The target is a protein-tyrosine-phosphatase from Leptospira. The site on it is a largely helical surface that mixes hydrophobic, polar and charged side chains, bordered by loops and a little strand.

Target sequence: MKEKIKVLFICLGNICRSPAAEGAFQNLVNQRKLEHIFEIDSCGTSGYHDGDLADPRTRKIAEKRGIRLTHRSRKLKKTDLAHFDYLLVMDENNFLDVISLTNEKKIQEKIFLFGKFRSDAGAPIVPDPYYKNETAFENVQDLVEDCSLGFLNFLGVDECLK

The starting design is a 64-residue minibinder that meets this site with three helices.

Starting sequence: MTEEERKLYFALRELIIYFAQNGPEGNEELYYFAISKAIELRKKHGLEDDHASRKFEEEYLKEQ

Computed backbone of the complex, before any changes:
Amino acid sequence: MKEKIKVLFICLGNICRSPAAEGAFQNLVNQRKLEHIFEIDSCGTSGYHDGDLADPRTRKIAEKRGIRLTHRSRKLKKTDLAHFDYLLVMDENNFLDVISLTNEKKIQEKIFLFGKFRSDAGAPIVPDPYYKNETAFENVQDLVEDCSLGFLNFLGVDECLK
Amino acid sequence: MTEEERKLYFALRELIIYFAQNGPEGNEELYYFAISKAIELRKKHGLEDDHASRKFEEEYLKEQ
């Protein structure tokens, strides 16, 4: 296999939403036996939590879904913009922070709201659960699992495996 | 952030998301202007800071 599809999940702190999305997408990819064609990572628009594991509340919910989150938070680097094929942001603030780092239209076109891939008619946003309750963390996990499926379908991977 | 600035900021965010989802073709100047203005308001009010951003969003959600 020569070249992987490179996917980067981006939120503010890289401890709640983007680690959950990374884990959910990696888990789906593993279930579909597609791990050999994907490179999956996550990062934050802020470096405040650099080196931290995902939020304990995020990790608890992921473990209930059979997902062990081992990623340690890191800040988005400008080199990530060129390296990754898909830059998946969680909300409008993440979008603005990422798009402000480049004037290159072809890089800007890699930026997608991850919530766009949800199966229902909800807003294309994965809400920040940080100051909220356990239900909010569960809702984020449900949403990122749903969006992971929608994103995989969007990629048309079974057509790309040839 | 004044109430007027807050209303403008959220309107700009909605416009940006609309064009990001649907394509800005024929409206590129407006799209990039909206991005520029939203970024300007973010910087003016320190919303690039982790804690400030979360506090601002939390206060907005309380009003919903």

All the structures and outcomes here are computed, not measured, and come from evaluating the interface of a predicted complex. Each candidate makes one or two swaps in the best design so far and is compared with it. Target residues are marked as such, and all others belong to the binder.

## Candidate 1

What does R13E+R54E do by reversing charges on helices 1 and 3?

Prediction: Computed binding goes down. In the starting design, R13 forms a salt bridge with target E92, while R54 forms one with target D128 and rests against target L12, Y130 and Y131. Glutamates would probably repel both acidic partners, but the variant cannot be placed reliably, and neither swap can be blamed alone. Both arginines stay.

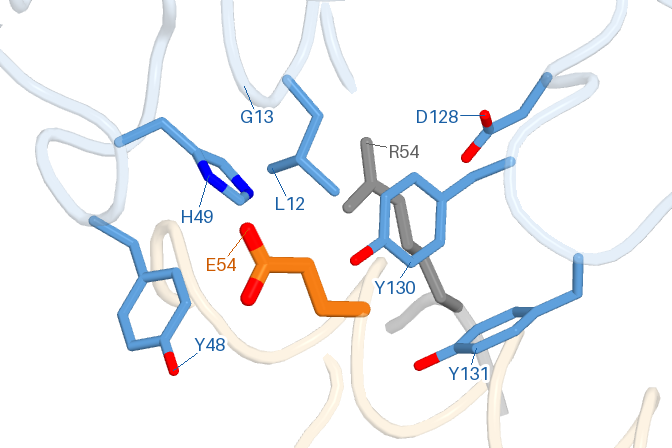
R54E, laid onto the earlier pose near target L12, D128, Y130 and Y131, with the old side chain gray, the new one orange and target residues blue. In every panel, a dashed line is a polar contact in that particular model; a bond that most other predictions lack is treated as absent in the text.

## Candidate 2

How does Q21I, from an amide to a branched hydrocarbon on helix 1, fare?

Prediction: Computed binding is about the same. Q21 lies against target P124, and I21 keeps that contact while also reaching target K116. The extra contact brings no clear benefit in this setting, so Q21 stays.

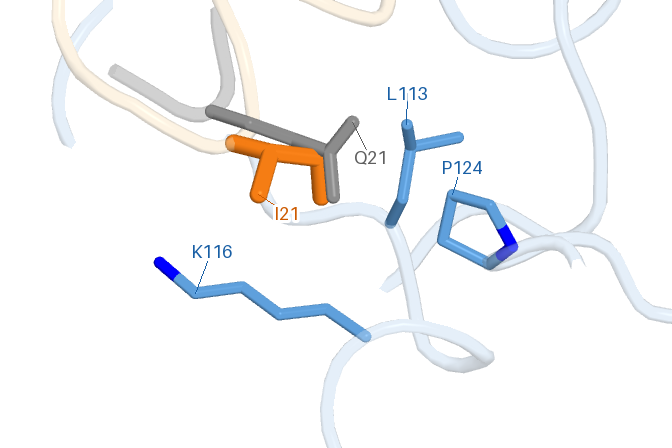
Q21I beside target L113, K116 and P124.

## Candidate 3

What happens when R54M removes a charge but keeps a long side chain?

Prediction: The swap leaves computed binding roughly level. M54 still touches target L12 but gives up target Y130, Y131 and the salt bridge to target D128. This suggests that those contacts add little net benefit in the starting design. The swap is not kept.

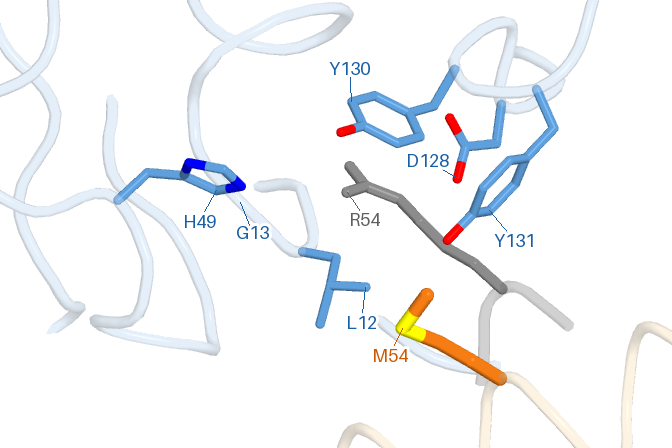
R54M near target L12, D128, Y130 and Y131.

## Candidate 4

Does R13K, one positive side chain for another, change anything?

Prediction: It is predicted to improve binding greatly. R13 makes a salt bridge with target E92. K13 loses the bridge but stays against that residue, adding contact with target L96 and a hydrogen bond to target N93, which Y9 releases. The slimmer lysine may fit this spot better in the current pose. R13K is carried forward.

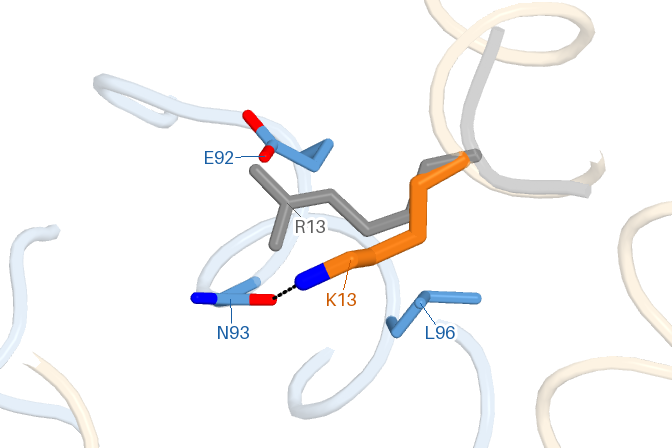
R13K with target E92, N93 and L96.

## Candidate 5

With K13 in place, what does Q21I do?

Prediction: Computed binding goes down sharply. Either side chain touches target P124, but the neighbors rearrange. I16 leaves target L96 and I17 leaves target P124 and I125, while contacts form with target L113 and F95. The cost may lie in how helix 1 settles, which would let the same swap behave differently in different sequences. Q21 stays.

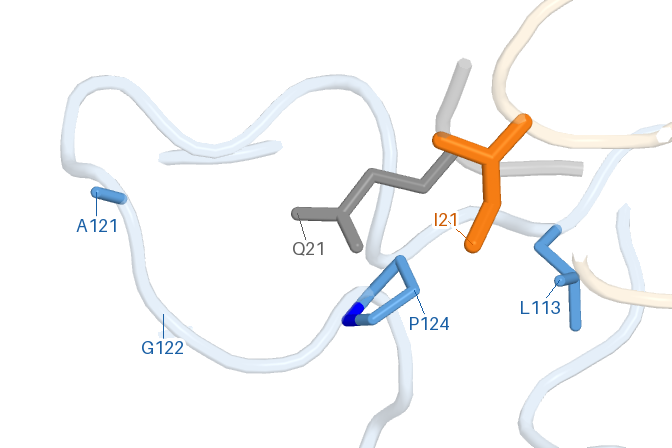
Q21I near target L113, A121, G122 and P124.

## Candidate 6

What follows from D50A, which trims an acidic side chain on helix 3?

Prediction: The swap is predicted to impair binding severely. D50 only grazes target L12, and A50 is similarly loose against target L12, T45 and D97. Elsewhere, E57 comes close to the like charge of target E92, and I16 loses target L96. These indirect changes may explain the drop, and D50 is retained.

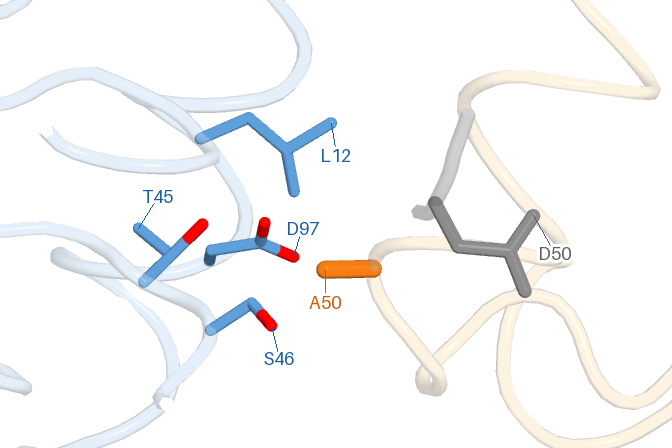
D50A near target L12, T45, S46 and D97.

## Candidate 7

How does the conservative pair Y31F+R54K, on helices 2 and 3, compare?

Prediction: Computed binding goes down a long way. Position 31 hardly reaches target F95 with either ring. R54, although near the positive target R17, touches target L12 and forms salt bridges with target D91 and D128, whereas K54 merely touches target D128. The lost bridges are a plausible cause in this pose, but the swaps are not separated. Neither is kept.

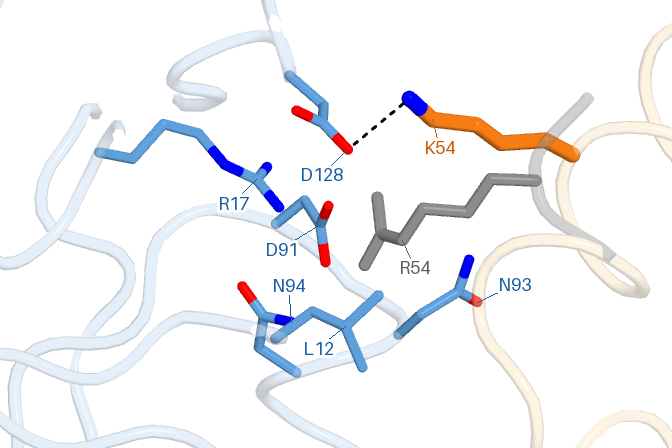
R54K among target L12, R17, D91 and D128.

## Candidate 8

What is the effect of I39K, which puts a charge on helix 2?

Prediction: It is predicted to impair binding greatly. I39 sits against target S100, while the lysine variant has no dependable pose from which to read contacts. One possibility is that a charge is costly to bury here without a partner. I39 remains.

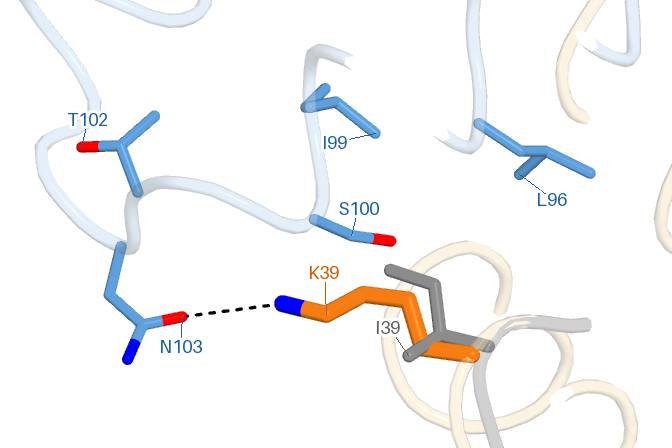
I39K near target L96, I99, S100 and N103.

## Candidate 9

What comes of Q21I+H51K, on helices 1 and 3?

Prediction: Computed binding goes down steeply. Position 21 keeps its contact with target P124. H51 hydrogen-bonds to target H49 and lies against target Y130 and Y131, but K51 finds no lasting partner. Losing the ring may hurt, although Q21I alone already causes a large drop in this design. Both swaps are dropped.

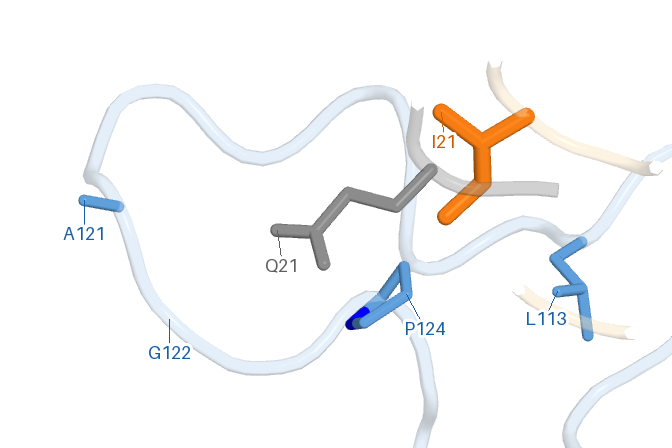
Q21I with target L113, A121, G122 and P124.

## Candidate 10

How does Q21I+D50P, which brings a proline into helix 3, turn out?

Prediction: The pair is predicted to improve binding. The binder shifts its pose. Where D50 only brushes target L12, P50 nestles against target L12, T45 and S46. I21 keeps target P124 and adds target L113 and a backbone hydrogen bond to target K116.

Proline is often tolerated near the start of a helix, and its ring offers a compact nonpolar surface. Since Q21I alone does badly in the same design, D50P appears to make the difference, either by itself or in cooperation with I21. Both are carried forward.

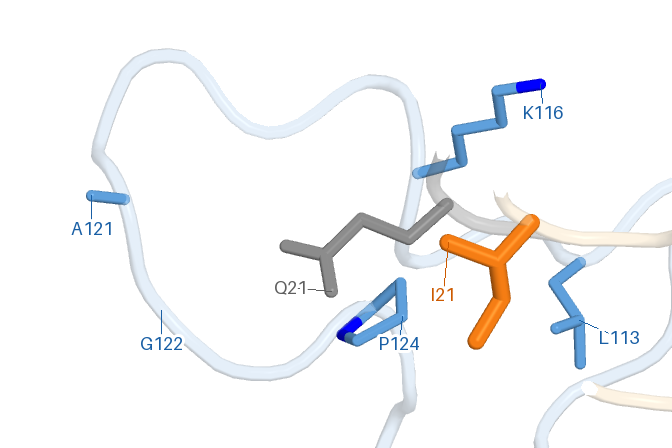
Q21I alongside target L113, K116 and P124.

## Candidate 11

What does the shorter, neutral side chain of R54N do?

Prediction: Computed binding goes down. In the shifted pose, R54 forms a salt bridge with target D97 and touches target L12 and N93. N54 offers only a hydrogen bond to target N93, and K13 loses its own bond to that residue. Arginine's reach and charge seem useful in this arrangement, and R54 stays.

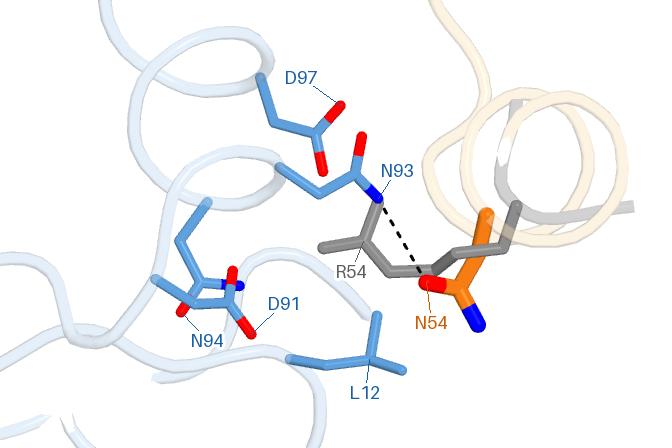
R54N near target L12, N93 and D97.

## Candidate 12

What results from K13R+A38Y, restoring an arginine on helix 1 and adding a ring to helix 2?

Prediction: Computed binding goes up. Like K13, R13 hydrogen-bonds to target N93 and touches target L96. A38 has no consistent contact, whereas Y38 reaches target L96 and S100, taking over packing that R42 gives up. The ring plausibly fills space that alanine cannot, though the paired change leaves the credit uncertain. Both swaps join the best design so far.

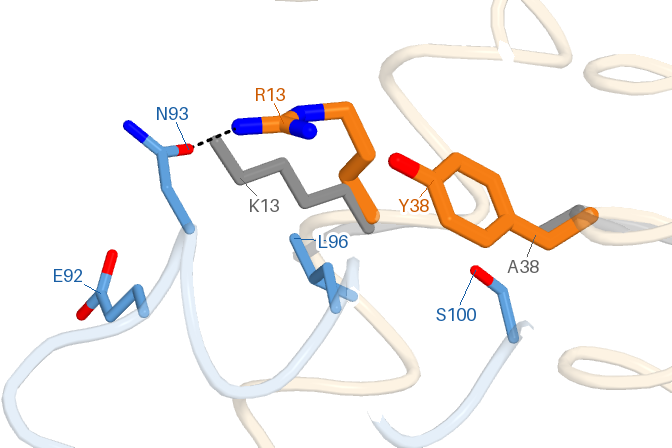
K13R+A38Y with target E92, N93, L96 and S100.

## Candidate 13

Does removing the hydroxyl with Y38F matter?

Prediction: Computed binding barely moves. F38 stays against target L96 but lacks the tyrosine's contact with target S100. The ring therefore seems to matter more than its hydroxyl. Y38 is retained.

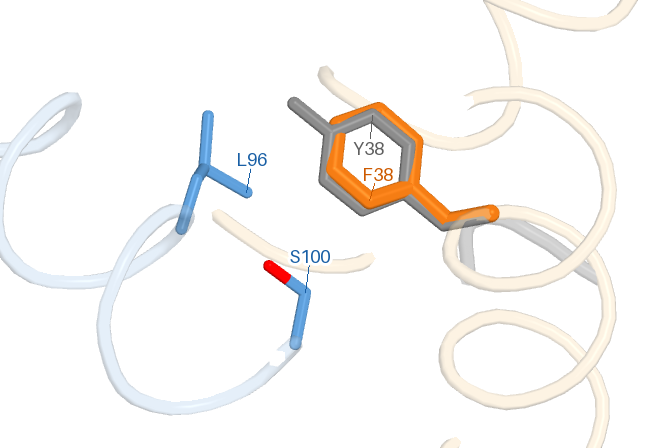
Y38F beside target L96 and S100.

## Candidate 14

How does I35Q+R54Y, with an amide on helix 2 and a ring on helix 3, fare?

Prediction: Together they are predicted to impair binding severely. I35 lies against target I99 and Q108, and Q35 keeps the first while hydrogen-bonding to the second. Y54 touches target L12 but loses the arginine's contact with target N93 and salt bridge to target D97. The missing bridge, a polar group beside the hydrophobic target I99, or both could be responsible. Neither swap is kept.

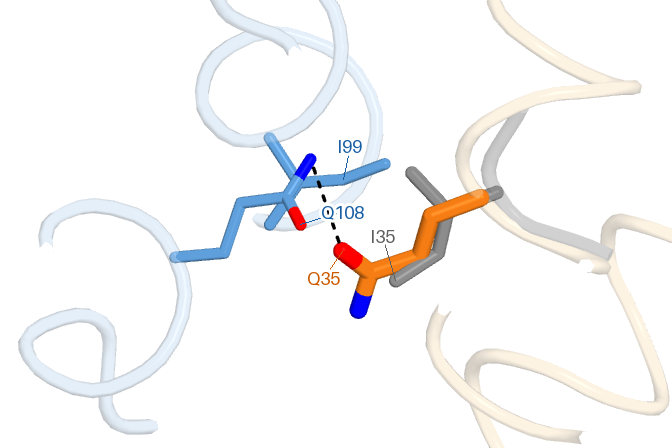
I35Q with target I99 and Q108.

## Candidate 15

What happens when I21K+I39Y replaces two isoleucines?

Prediction: Computed binding goes down sharply. K21 keeps target P124 and gains a salt bridge with target E92, but loses the backbone hydrogen bond to target K116. Y39 extends beyond target S100 to target L101, T102 and N103. Meanwhile P50 leaves target L12, and H51 loses its hydrogen bond to target S46. The new contacts may come at the expense of helix 3's fit. Both isoleucines stay.

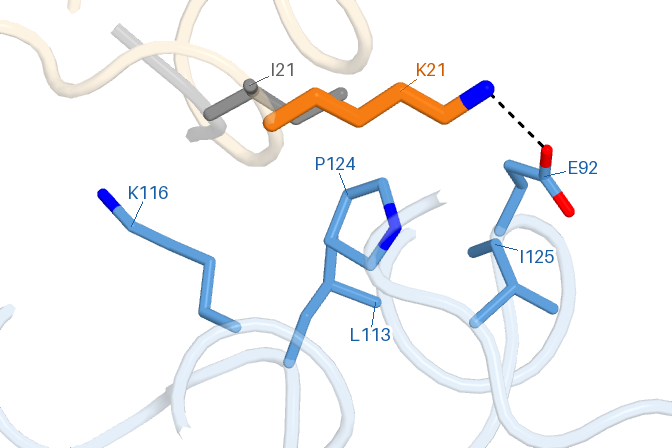
I21K among target E92, K116 and P124.

## Candidate 16

What does I16L do by moving a side-chain branch on helix 1?

Prediction: Computed binding is essentially unchanged. I16 touches target F95 and L96, and L16 only the latter. Elsewhere A20 gains target L113 and Y32 hydrogen-bonds to target E109, perhaps offsetting the loss. A similarly sized hydrophobic residue seems acceptable, but I16 stays.

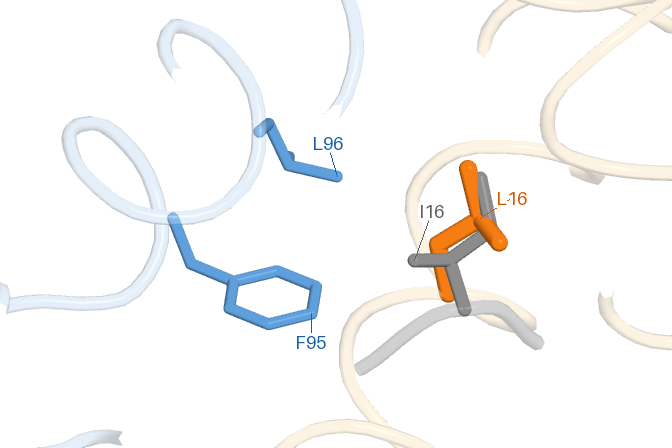
I16L beside target F95 and L96.

## Candidate 17

What is the effect of E57Y, from an acid to an aromatic ring on helix 3?

Prediction: The swap is predicted to improve binding. Both side chains only skim target N93, so direct contacts do not explain the gain. H51 and R54 both pick up target L12, hinting that helix 3 sits better, and removing a negative charge near an acidic surface may also help. E57Y is carried forward.

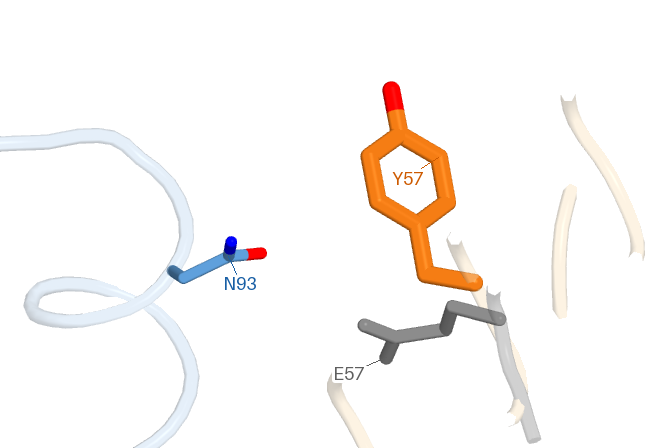
E57Y near target N93.

## Candidate 18

How does H51F, exchanging a polar ring for a nonpolar one, compare?

Prediction: Computed binding holds about steady. F51 keeps target L12 and S46 and adds target Y48, but gives up the histidine's hydrogen bond to target S46. R54 also loses its salt bridge with target D97. Added packing may balance the polar losses, and H51 stays.

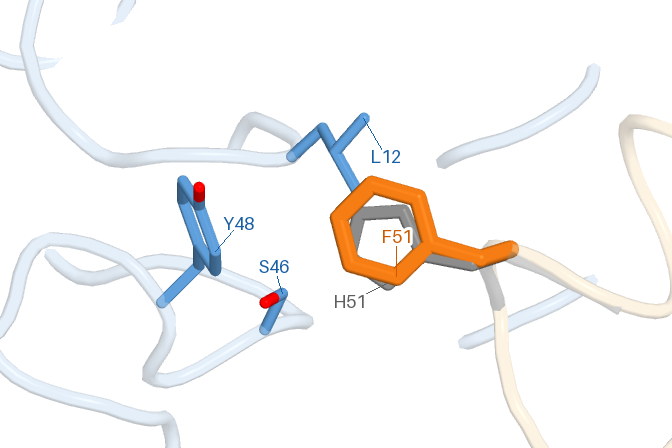
H51F with target L12, S46 and Y48.

## Candidate 19

What follows from I16W, which puts a much larger side chain on helix 1?

Prediction: It is predicted to impair binding greatly. W16 keeps the isoleucine's contacts with target F95 and L96 and adds target I99, yet R54 loses both target N93 and its bridge to target D97. Since leucine is tolerated here, tryptophan's bulk probably disturbs the wider fit. The swap is rejected.

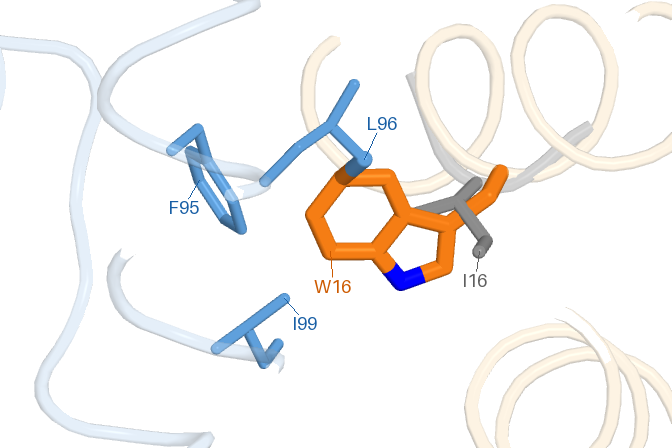
I16W against target F95, L96 and I99.

## The resulting design

The best design overall is candidate 17, whose computed binding is far above that of the start and whose interface is predicted with confidence. It carries Q21I+A38Y+D50P+E57Y, with position 13 back at arginine.

Final sequence: MTEEERKLYFALRELIIYFAINGPEGNEELYYFAISKYIELRKKHGLEDPHASRKFYEEYLKEQ

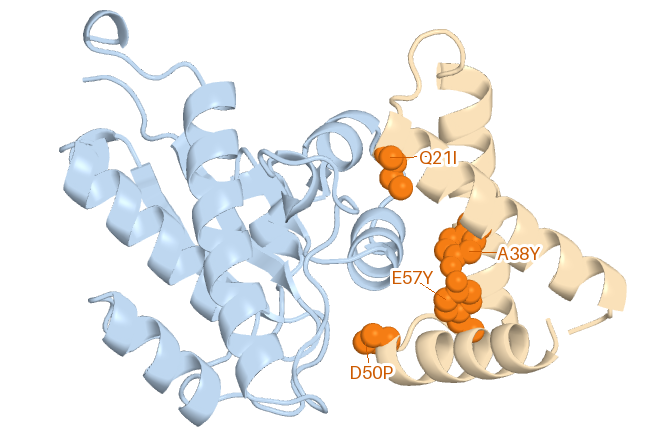
The whole final complex, with the target pale blue, the binder pale orange and the side chains that differ from the start as orange spheres.

## What this target wants from a binder

The predictions favor a hydrophobic center over target F95, L96 and I99. On helix 1, I16, I17 and A20 supply it, with a medium-sized side chain preferred at position 16. Helix 2 adds I35 and an aromatic ring at position 38, where tyrosine and phenylalanine do about equally well, while I39 lies against target S100.

Around this center, the modelled interface pairs positive side chains with acids: R13 with target E92, and R42 and R54 with target D97. Lysine also serves at position 13, and is much preferred in the starting design. At the loops, the predictions favor P50 together with I21, the former against target L12, T45 and S46 and the latter against target P124. They accept histidine or phenylalanine at position 51 and prefer tyrosine to glutamate at 57.

The predictions argue against tryptophan at 16, lysine at 39 and alanine at 50 and, in the shifted pose, asparagine at 54. They also disfavor R13E+R54E, Y31F+R54K, Q21I+H51K, I35Q+R54Y and I21K+I39Y as pairs. Extra contacts alone do not ensure better computed binding, and a swap such as Q21I has to be judged within the sequence that carries it.